# Nanobody design against a DUF1934 domain-containing protein from a Clostridiaceae bacterium

Target sequence: MKKENVSNTMNKSQQVIIHIISEQWVTGQVLEPMKFMTTGLLTHDEKNDEWTVSYDESEATGMTGTKTSLRLTKDGHVHFIRTGSVQMDVLFESGNHFLSQMETPFGLLDISILTNEVKGNLSEQGGELSLGYSLNVPQQEKISTKLNLTVAPKT

Starting nanobody sequence: QVQLVESGGGLVQAGGSLRLSCTASGRTALISPMAWFRQAPGKERDRVSAITIAGGSTWYHDSVKGRFTISRDNAKNTVYLQMNSLKPEDTAVYYCAALSFSQLSILGDGTYWGQGTQVTVSS

In silico complex, binder last:
């Protein structure tokens, strides 16, 4: 029987540089891509062989006081979590949708998000995450987004 | 990322009309739901009217229904509030607001505000 030693390294983290590109379009109109670069952590859950990219939001993203994490699951899905001043917990699974409600100064908005595409490949050398999704708000035009993260070790 | 500039306020007699304008700029202005708010001296800011991104749906506070009309011209990135049959109780600073869906945010929670424009309705 292989010895199952207790290891305090089940979660190994390293500092990374994260480049984020976000592209949006509304019915034939493509917005200029938003590009953002930040530092963060790449964490390996060795027990489950899952990778998490996390970073702090800032004034540049309008979410100061929020920590964002994206966990690439073993099945190739992305678990998107925000904690702090903005709170969110969403599983991106290609072909699935989820419903959410958001209270705003404009009233209560019912929001439906359809996941078009989830791709990810992460290792100790970093890698890439890609999410394609569409946001539907009743009586509004569909907003489509493609989010790409490129993760590289900070050296 | 959204900047809002209001105009069209002023002094008007009761029963008169004014049209407020709010011009939006920034990378997500075309996909923002927009609203008008007002704040009278010593009172809290109240939502007056709102309009969807494409302009297909509108909302009005009960106190202005039938008198005020919100509209938008997306070619000009401008939202209007046509105010008819004005009453002294409509006197307030009117603010334009936009909800921005940040490209890094799945659920938009960024609200942007204009500087406000004064509307005064005299008896």

Residues of both chains are numbered sequentially along the sequences shown. The structures were computed, and the effects on binding are likewise a structure prediction model's plausible guesses; nothing here was measured.

The site lay across the target's β-strands and the loops beside them. In the starting model, the nanobody's CDR3 did most of the covering. Its Ile106 and Leu107 sat among hydrophobic strand residues including the target's Phe80, Met88, Phe92 and Ile113, while its Phe101 packed on the target's Leu135, Val137 and Ile143. Leu99, Ala35 and the framework residue Arg47 gathered around the target's Phe106. CDR1 and CDR2 bordered two target loops, one near Leu31 and one running from Val137 to Lys142.

Each trial was compared with the template, meaning the best design so far. The first template was the starting nanobody.

## 1. Trial 1: Asp109→Ile

Once Asp109→Ile was introduced in CDR3, the predicted interaction between this binder and the target persisted essentially unaltered, and the template was kept. Asp109 had only brushed the target's Met63, whereas Ile109 packed on its Met102 and Leu135. Nearby, the binder's Ser105 gained a hydrogen bond to the target's Arg82. In CDR1, however, Ile31 lost its packing on the target's Val26 and Ile143, which may have offset the gains.

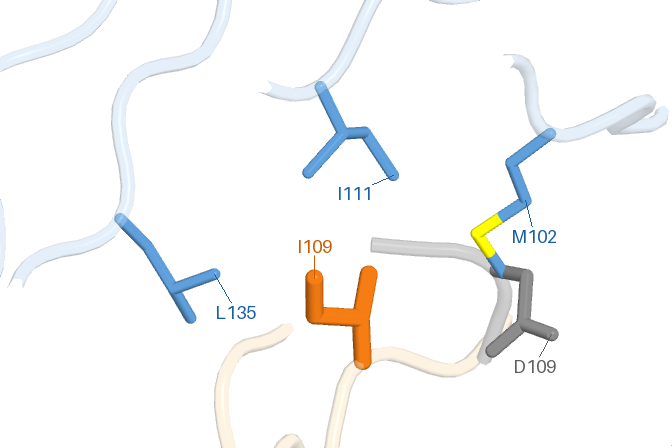
Asp109→Ile in close-up, old side chain gray, new one orange and target residues Met102, Ile111 and Leu135 blue, with the old binder laid onto the new pose. Each close-up shows one of several predicted models, with close polar atoms joined by dashes; the text follows the consensus of the predictions, so the two can differ.

## 2. Trial 2: Ser57→Arg

Note on Ser57→Arg, in CDR2: predicted binding stayed about where it was, and the template did not change. Ser57 had made no lasting contact with the target. Arg57 reached the loop and its side chain formed a hydrogen bond to the backbone of the target's Gln139. The added bond may have brought little net benefit because a charged side chain also gives up contact with water when it binds.

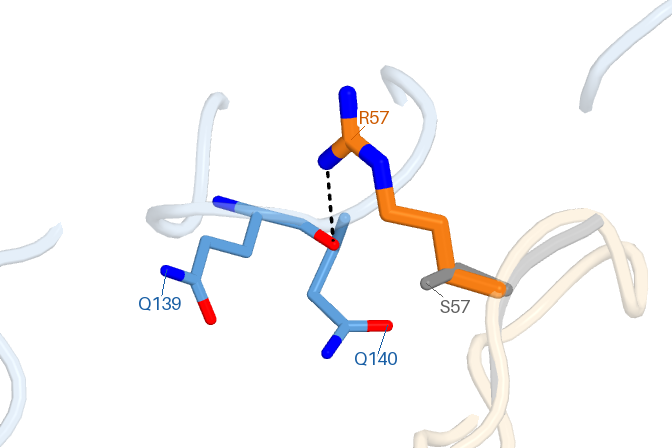
Ser57→Arg in close-up with the target's Gln139 and Gln140, the old binder laid onto the new pose.

## 3. Trial 3: Ala54→Pro/Ala98→Asp

The predicted grip of the Ala54→Pro/Ala98→Asp variant on the target loosened greatly, so the template was retained. In the template, Ala54 of CDR2 packed on the target's Glu141, and Ala98 of CDR3 lay at the margin of its Phe106. The model could not place either new residue with confidence, leaving no reliable new contacts to compare. Proline restricts the backbone and aspartate brings a charge close to an aromatic residue; either could have been harmful, but the pair was not separated.

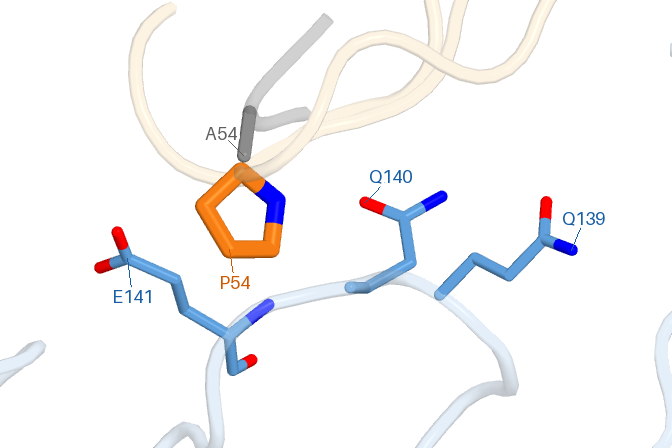
Ala54→Pro in close-up with the target's Gln139, Gln140 and Glu141, the variant laid onto the earlier design's pose.

## 4. Trial 4: Leu30→Val/Phe101→Thr

Once Leu30→Val/Phe101→Thr was introduced, the interaction between this binder and the target was predicted to weaken, and the template stayed in place. Leu30, in CDR1, had no lasting contact to lose. Phe101, in CDR3, had packed on the target's Leu135, Val137 and Ile143. Neither replacement was placed confidently. Threonine is smaller than phenylalanine and has no aromatic ring, so it probably covered this hydrophobic patch less well, though the contribution of Val30 remains unknown.

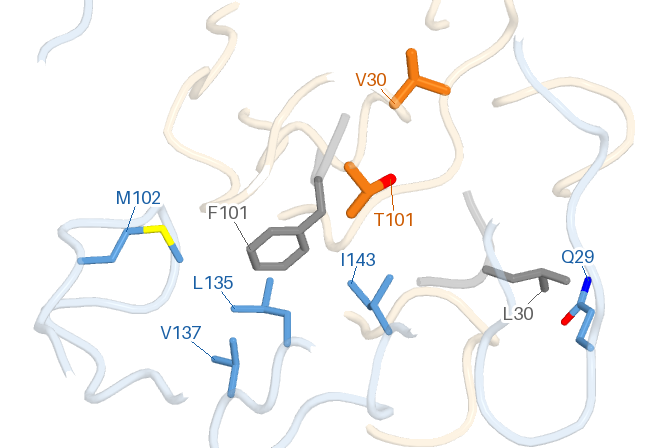
Phe101→Thr and Leu30→Val in close-up with the target's Gln29, Met102, Leu135, Val137 and Ile143.

## 5. Trial 5: Ile31→Leu

Note on Ile31→Leu, in CDR1: predicted binding stayed put, and the template was not replaced. Ile31 packed on the target's Val26, Leu31 and Ile143. Leu31 of the binder kept all three and also touched the target's Gln24 and Trp25. The exchange was between two hydrophobic side chains of equal size, which probably explains why so little changed.

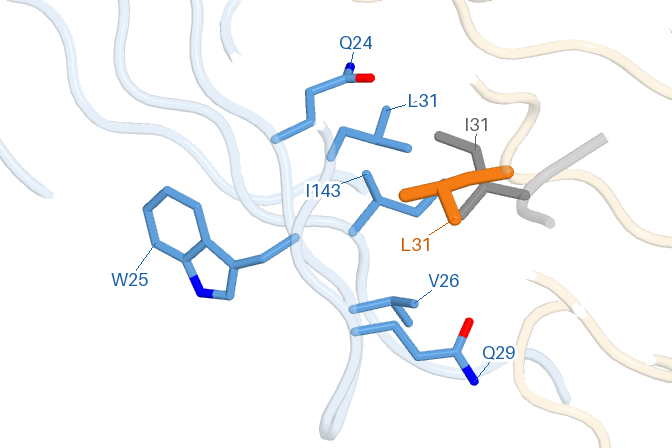
Ile31→Leu in close-up with the target's Gln24, Trp25, Val26, Gln29, Leu31 and Ile143.

## 6. Trial 6: Pro33→Arg

The grip of the Pro33→Arg variant on the target was predicted to tighten by a large margin, and this variant became the new template. Pro33, in CDR1, had only skimmed the target's Phe106 and Gln140. Arg33 packed on Phe106 and Leu109, and its side chain formed a hydrogen bond to the backbone of the target's Pro138. Its greater length probably let it reach a loop that proline could not. The whole binder also shifted: Ser32 gained a hydrogen bond to the target's Gln140, while Ile31 lost Val26 and Ile143. The new contacts of Arg33 may therefore be only part of the explanation.

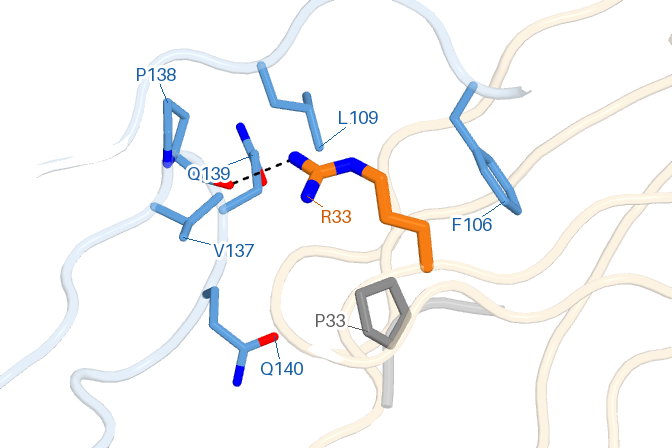
Pro33→Arg in close-up with the target's Phe106, Leu109, Val137, Pro138, Gln139 and Gln140.

## 7. Trial 7: Phe101→Tyr

Once Phe101→Tyr was introduced in CDR3, the interaction between this binder and the target was predicted to weaken, and the Arg33 template was kept. In that template, Phe101 packed on the target's Met102, Leu135, Val137 and Ile143. Tyr101 kept Val137 and Ile143, lost the other two, and moved against Leu109 and Gln140. No hydrogen bond was seen for its side chain, so a polar hydroxyl may have been left poorly satisfied in largely hydrophobic surroundings.

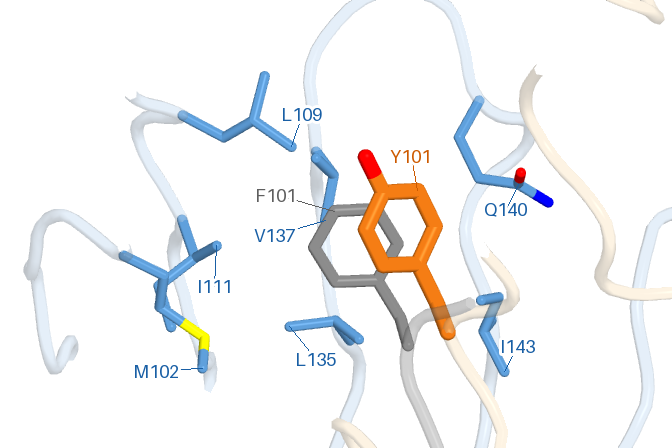
Phe101→Tyr in close-up with the target's Met102, Leu109, Ile111, Leu135, Val137, Gln140 and Ile143.

## 8. Trial 8: Leu104→Tyr

Note on Leu104→Tyr, in CDR3: predicted binding stayed about level, and the template was unchanged. Leu104 had no lasting contact after the binder's shift in trial 6. Tyr104 packed on the target's Ile20, Ser22, Phe36, Thr61, Met63 and Leu147, and gained hydrogen bonds to Glu57 and, through its own backbone, to Ser22. The contacts do not explain why so many additions brought no clear gain.

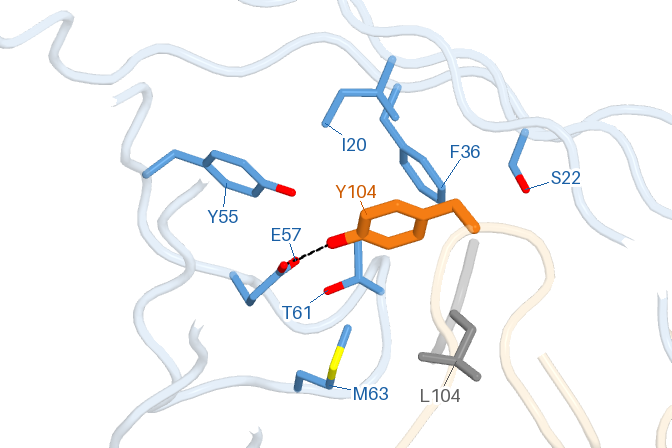
Leu104→Tyr in close-up with the target's Ile20, Ser22, Phe36, Tyr55, Glu57, Thr61 and Met63, the old binder laid onto the new pose.

## 9. Trial 9: Asp109→Ile/Gly110→Lys

The grip of the Asp109→Ile/Gly110→Lys variant on the target was predicted to tighten, and both mutations were carried into a new template. Neither CDR3 residue had previously held a steady contact. Ile109 packed on the target's Met102, while Lys110 lay against Gly62 and its side chain formed a hydrogen bond to the backbone of Glu59. The pair probably helped by placing useful side chains where there had been none. Asp109→Ile alone had made little difference in trial 1, but on another template, so the credit cannot be divided.

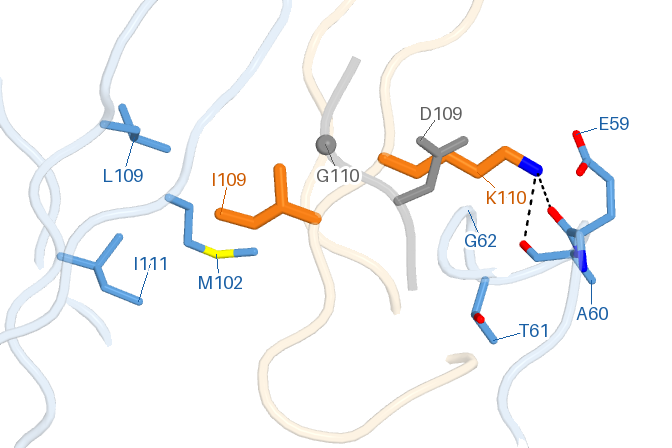
Asp109→Ile and Gly110→Lys in close-up with the target's Glu59, Ala60, Thr61, Gly62, Met102, Leu109 and Ile111.

## 10. Trial 10: Leu107→Pro

Once Leu107→Pro was introduced in CDR3, the interaction between this binder and the target was predicted to weaken, and the trial 9 template was retained. Leu107 had packed on the target's Phe80, Met88, Phe92, Ile113, Tyr133 and Leu135, with backbone hydrogen bonds to Arg82 and Tyr133. Pro107 kept only Met88, Ile113 and Leu135, and both hydrogen bonds disappeared. Proline has no backbone N–H and fills space differently from leucine, so the loss of both kinds of contact is a likely reason.

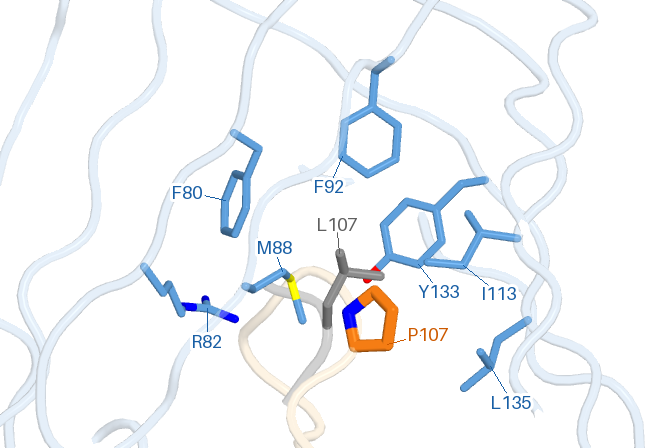
Leu107→Pro in close-up with the target's Phe80, Arg82, Met88, Phe92, Ile113, Tyr133 and Leu135.

## 11. Trial 11: Phe101→Tyr

Note on Phe101→Tyr, now on the template carrying Ile109 and Lys110: predicted binding went up, and this variant became the new template. Phe101 had packed on the target's Leu135, Val137, Gln140 and Ile143. Tyr101 kept all four, and its side chain added hydrogen bonds to the backbone of Leu135, Val137 and Glu141. In trial 7 the same mutation had lost packing without gaining such bonds. The likely difference is that the hydroxyl now had polar partners while the ring kept its hydrophobic ones.

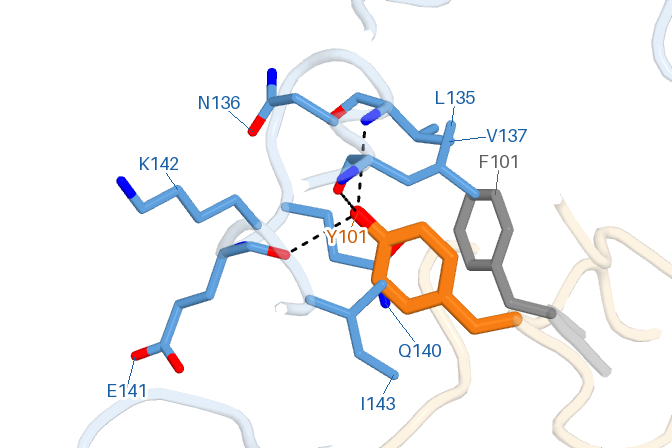
Phe101→Tyr in close-up with the target's Leu135, Asn136, Val137, Gln140, Glu141, Lys142 and Ile143.

## 12. Trial 12: Ser105→Ile

The grip of the Ser105→Ile variant on the target was predicted to loosen, and the Tyr101 template was kept. Ser105, in CDR3, packed on the target's Thr61. Ile105 held that contact and added Met63, but the neighboring Ile106 lost its packing on the target's Tyr133. The bulkier side chain may have disturbed its neighbor at a more valuable spot.

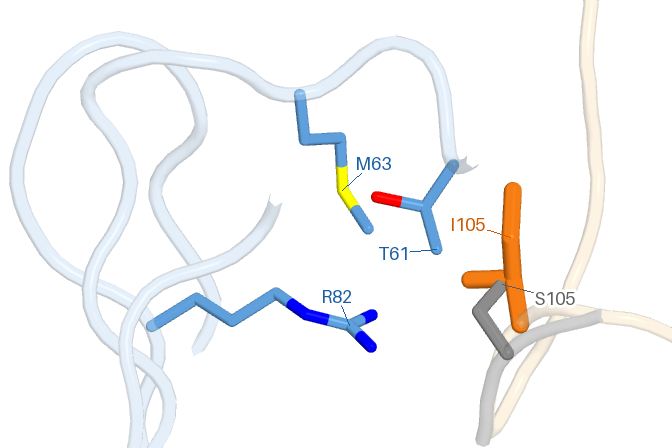
Ser105→Ile in close-up with the target's Thr61, Met63 and Arg82.

## 13. Trial 13: Leu99→Ile/Leu107→Val

Once Leu99→Ile/Leu107→Val was introduced in CDR3, the interaction between this binder and the target was predicted to weaken, leaving the template as it was. Ile99 kept the target's Thr104 and Phe106 but lost Leu109. Val107 lost Val90 and Phe92, although it gained Leu135 and a backbone hydrogen bond to Arg82. Valine is smaller than leucine and probably filled the hydrophobic surface less fully, but the two mutations were not tested apart.

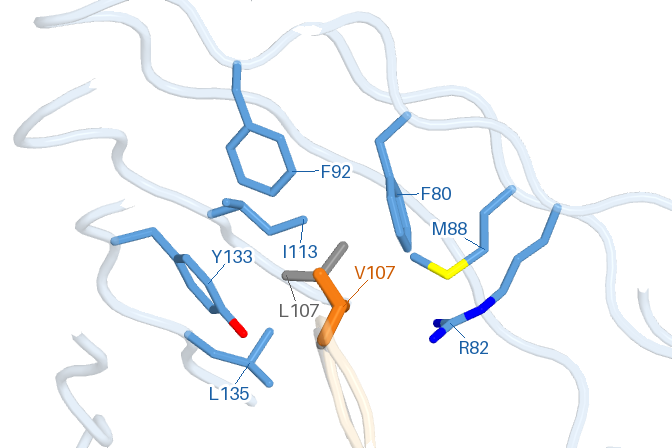
Leu107→Val in close-up with the target's Phe80, Arg82, Met88, Phe92, Ile113, Tyr133 and Leu135.

## 14. Trial 14: Arg33→Tyr/Ala35→Gly

Note on Arg33→Tyr/Ala35→Gly, both in CDR1: predicted binding stayed put, and the template remained. Arg33 had packed on the target's Phe106 and bonded to the backbone of Pro138. Tyr33 gave up that bond but packed on both Phe106 and Leu109. Gly35 did little more than graze Phe106, where Ala35 had packed. A large aromatic side chain may have made up for much of what arginine supplied.

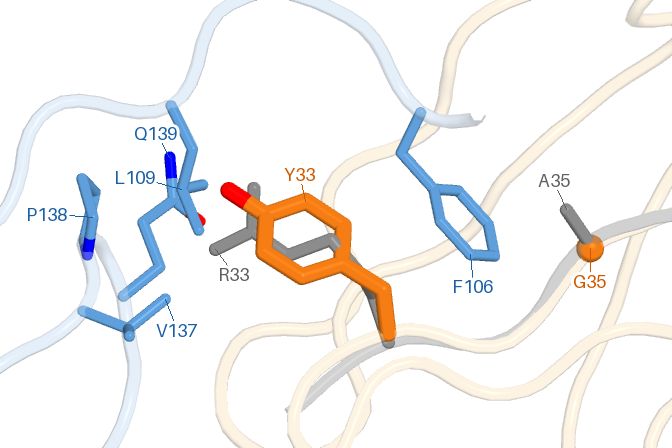
Arg33→Tyr and Ala35→Gly in close-up with the target's Phe106, Leu109, Val137, Pro138 and Gln139.

## 15. Trial 15: Ala29→Ser/Leu104→Ile

The predicted grip of the Ala29→Ser/Leu104→Ile variant on the target neither tightened nor loosened appreciably, and the template was kept. Ala29, in CDR1, had barely met the target's Gln140, and Ser29 had no lasting contact. In CDR3, Leu104 packed on the target's Met34, whereas Ile104 turned to Ala60 and Thr61. Both changes were modest in size, and one light hydrophobic contact probably stood in for another.

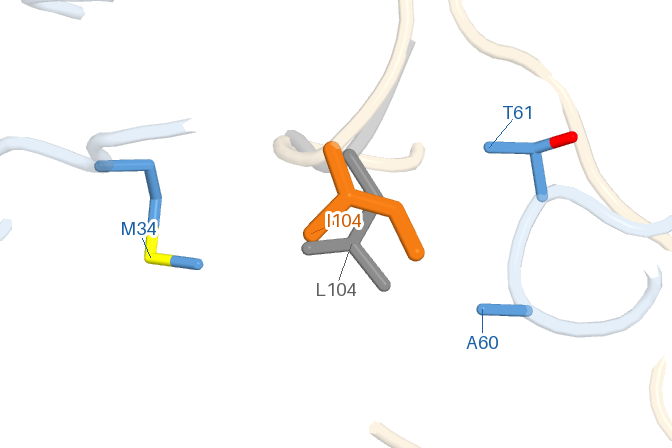
Leu104→Ile in close-up with the target's Met34, Ala60 and Thr61.

## 16. Trial 16: Leu107→Val/Thr111→Ile

Once Leu107→Val/Thr111→Ile was introduced in CDR3, the interaction between this binder and the target was predicted to weaken greatly, and the template was retained. Val107 lost the target's Phe80, Val90 and Phe92, again consistent with a smaller side chain filling less space. Ile111 kept Pro105 and added Phe106. Elsewhere, the binder's Leu30 lost its backbone hydrogen bond to Gln140 and Ile109 lost Leu135. These contacts do not fully explain so large a drop, nor do they show which mutation mattered more.

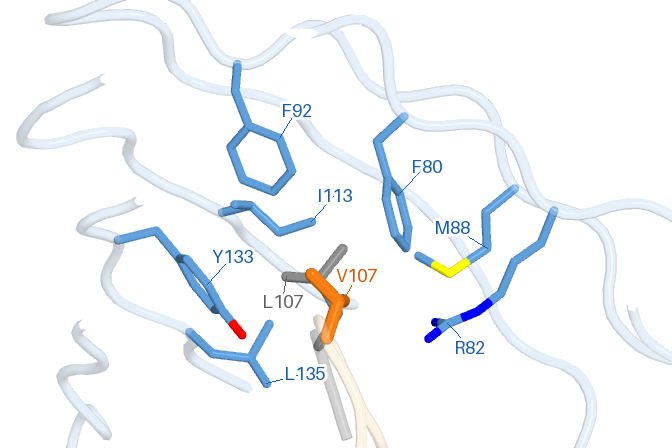
Leu107→Val in close-up with the target's Phe80, Arg82, Met88, Phe92, Ile113, Tyr133 and Leu135.

## 17. Trial 17: Ser32→Tyr/Tyr101→Gly

Note on Ser32→Tyr/Tyr101→Gly: predicted binding went down sharply, and the template stayed. Tyr32, in CDR1, packed on the target's Val137, Gln140 and Ile143, partly covering the area served by Tyr101. Gly101, in CDR3, had no lasting contact, so all the packing and hydrogen bonds of Tyr101 were lost. Glycine has no side chain with which to replace them, a probable cause of the fall, although Tyr32 was not tested alone.

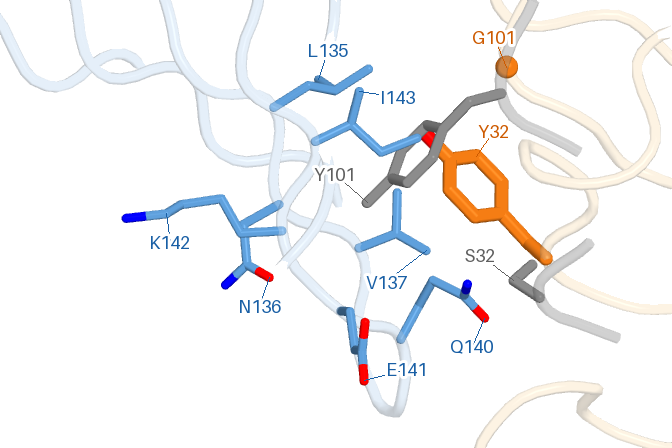
Tyr101→Gly and Ser32→Tyr in close-up with the target's Leu135, Asn136, Val137, Gln140, Glu141, Lys142 and Ile143.

## 18. Trial 18: Ala29→Gln/Ser32→Leu

The predicted grip of the Ala29→Gln/Ser32→Leu variant on the target neither tightened nor loosened to any clear extent, so the template was not replaced. In CDR1, the binder's Gln29 only grazed the target's Gln29 and Leu31, while Leu32 packed on Gln140 as Ser32 had. Arg33 lost its hydrogen bond to Pro138, but Ala54 gained a backbone hydrogen bond to Gln140. These exchanges may roughly have cancelled out.

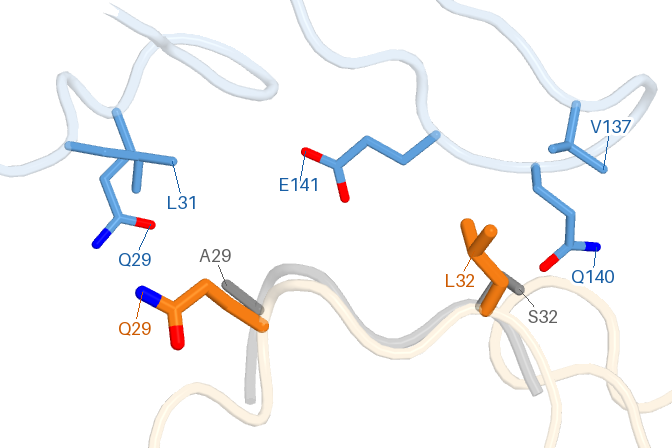
Ser32→Leu and Ala29→Gln in close-up with the target's Gln29, Leu31, Val137, Gln140 and Glu141.

## The best design

The template from trial 11 was never displaced and finished as the overall best. It carried Pro33→Arg, Phe101→Tyr, Asp109→Ile and Gly110→Lys, and was predicted to bind far better than the starting nanobody. Its interface was modelled with confidence.

Final nanobody sequence: QVQLVESGGGLVQAGGSLRLSCTASGRTALISRMAWFRQAPGKERDRVSAITIAGGSTWYHDSVKGRFTISRDNAKNTVYLQMNSLKPEDTAVYYCAALSYSQLSILGIKTYWGQGTQVTVSS

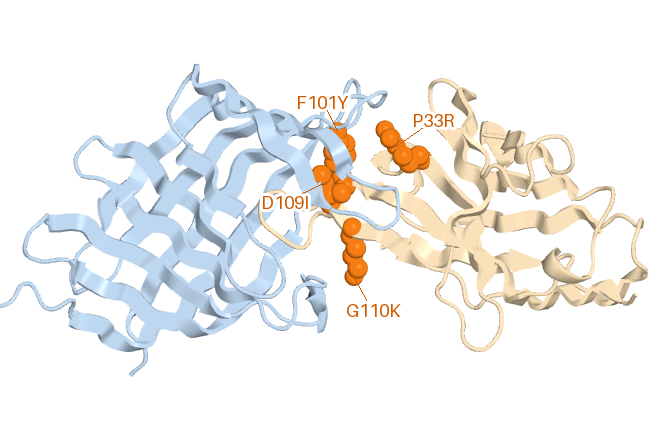
The whole final complex, target pale blue and binder pale orange, with the side chains that differ from the start as orange spheres.

## What this target wants from a binder

The predictions favored a hydrophobic CDR3 core. Leucine at position 107 suited the target's strand surface around Phe80, Met88, Phe92 and Ile113. Proline there was unfavorable on its own, and valine appeared only in pairs that lost ground. Position 101 called for an aromatic side chain over Leu135, Val137 and Ile143. Tyrosine was favored over phenylalanine only in the later template, where its hydroxyl found hydrogen bonds; threonine and glycine appeared in weaker pairs.

At position 33, the predictions favored a long side chain able to reach the target's Phe106 and the loop at Pro138. Arginine brought the largest single gain, and tyrosine, tested together with Gly35, held level. Isoleucine at 109 and lysine at 110 were favored as a pair. The contact of Ile109 with Met102 persisted in the final model, whereas Lys110 had no steady contact there, so its role is less certain.

Serine was preferred to bulky isoleucine at position 105. Position 104 was forgiving, as were 29 and 32 in the modest changes tried, though no change at these three positions gave a clear gain. The pairs containing Pro54 with Asp98, and Val107 with Ile111, are best avoided as combinations, since the predictions do not show which member did the harm.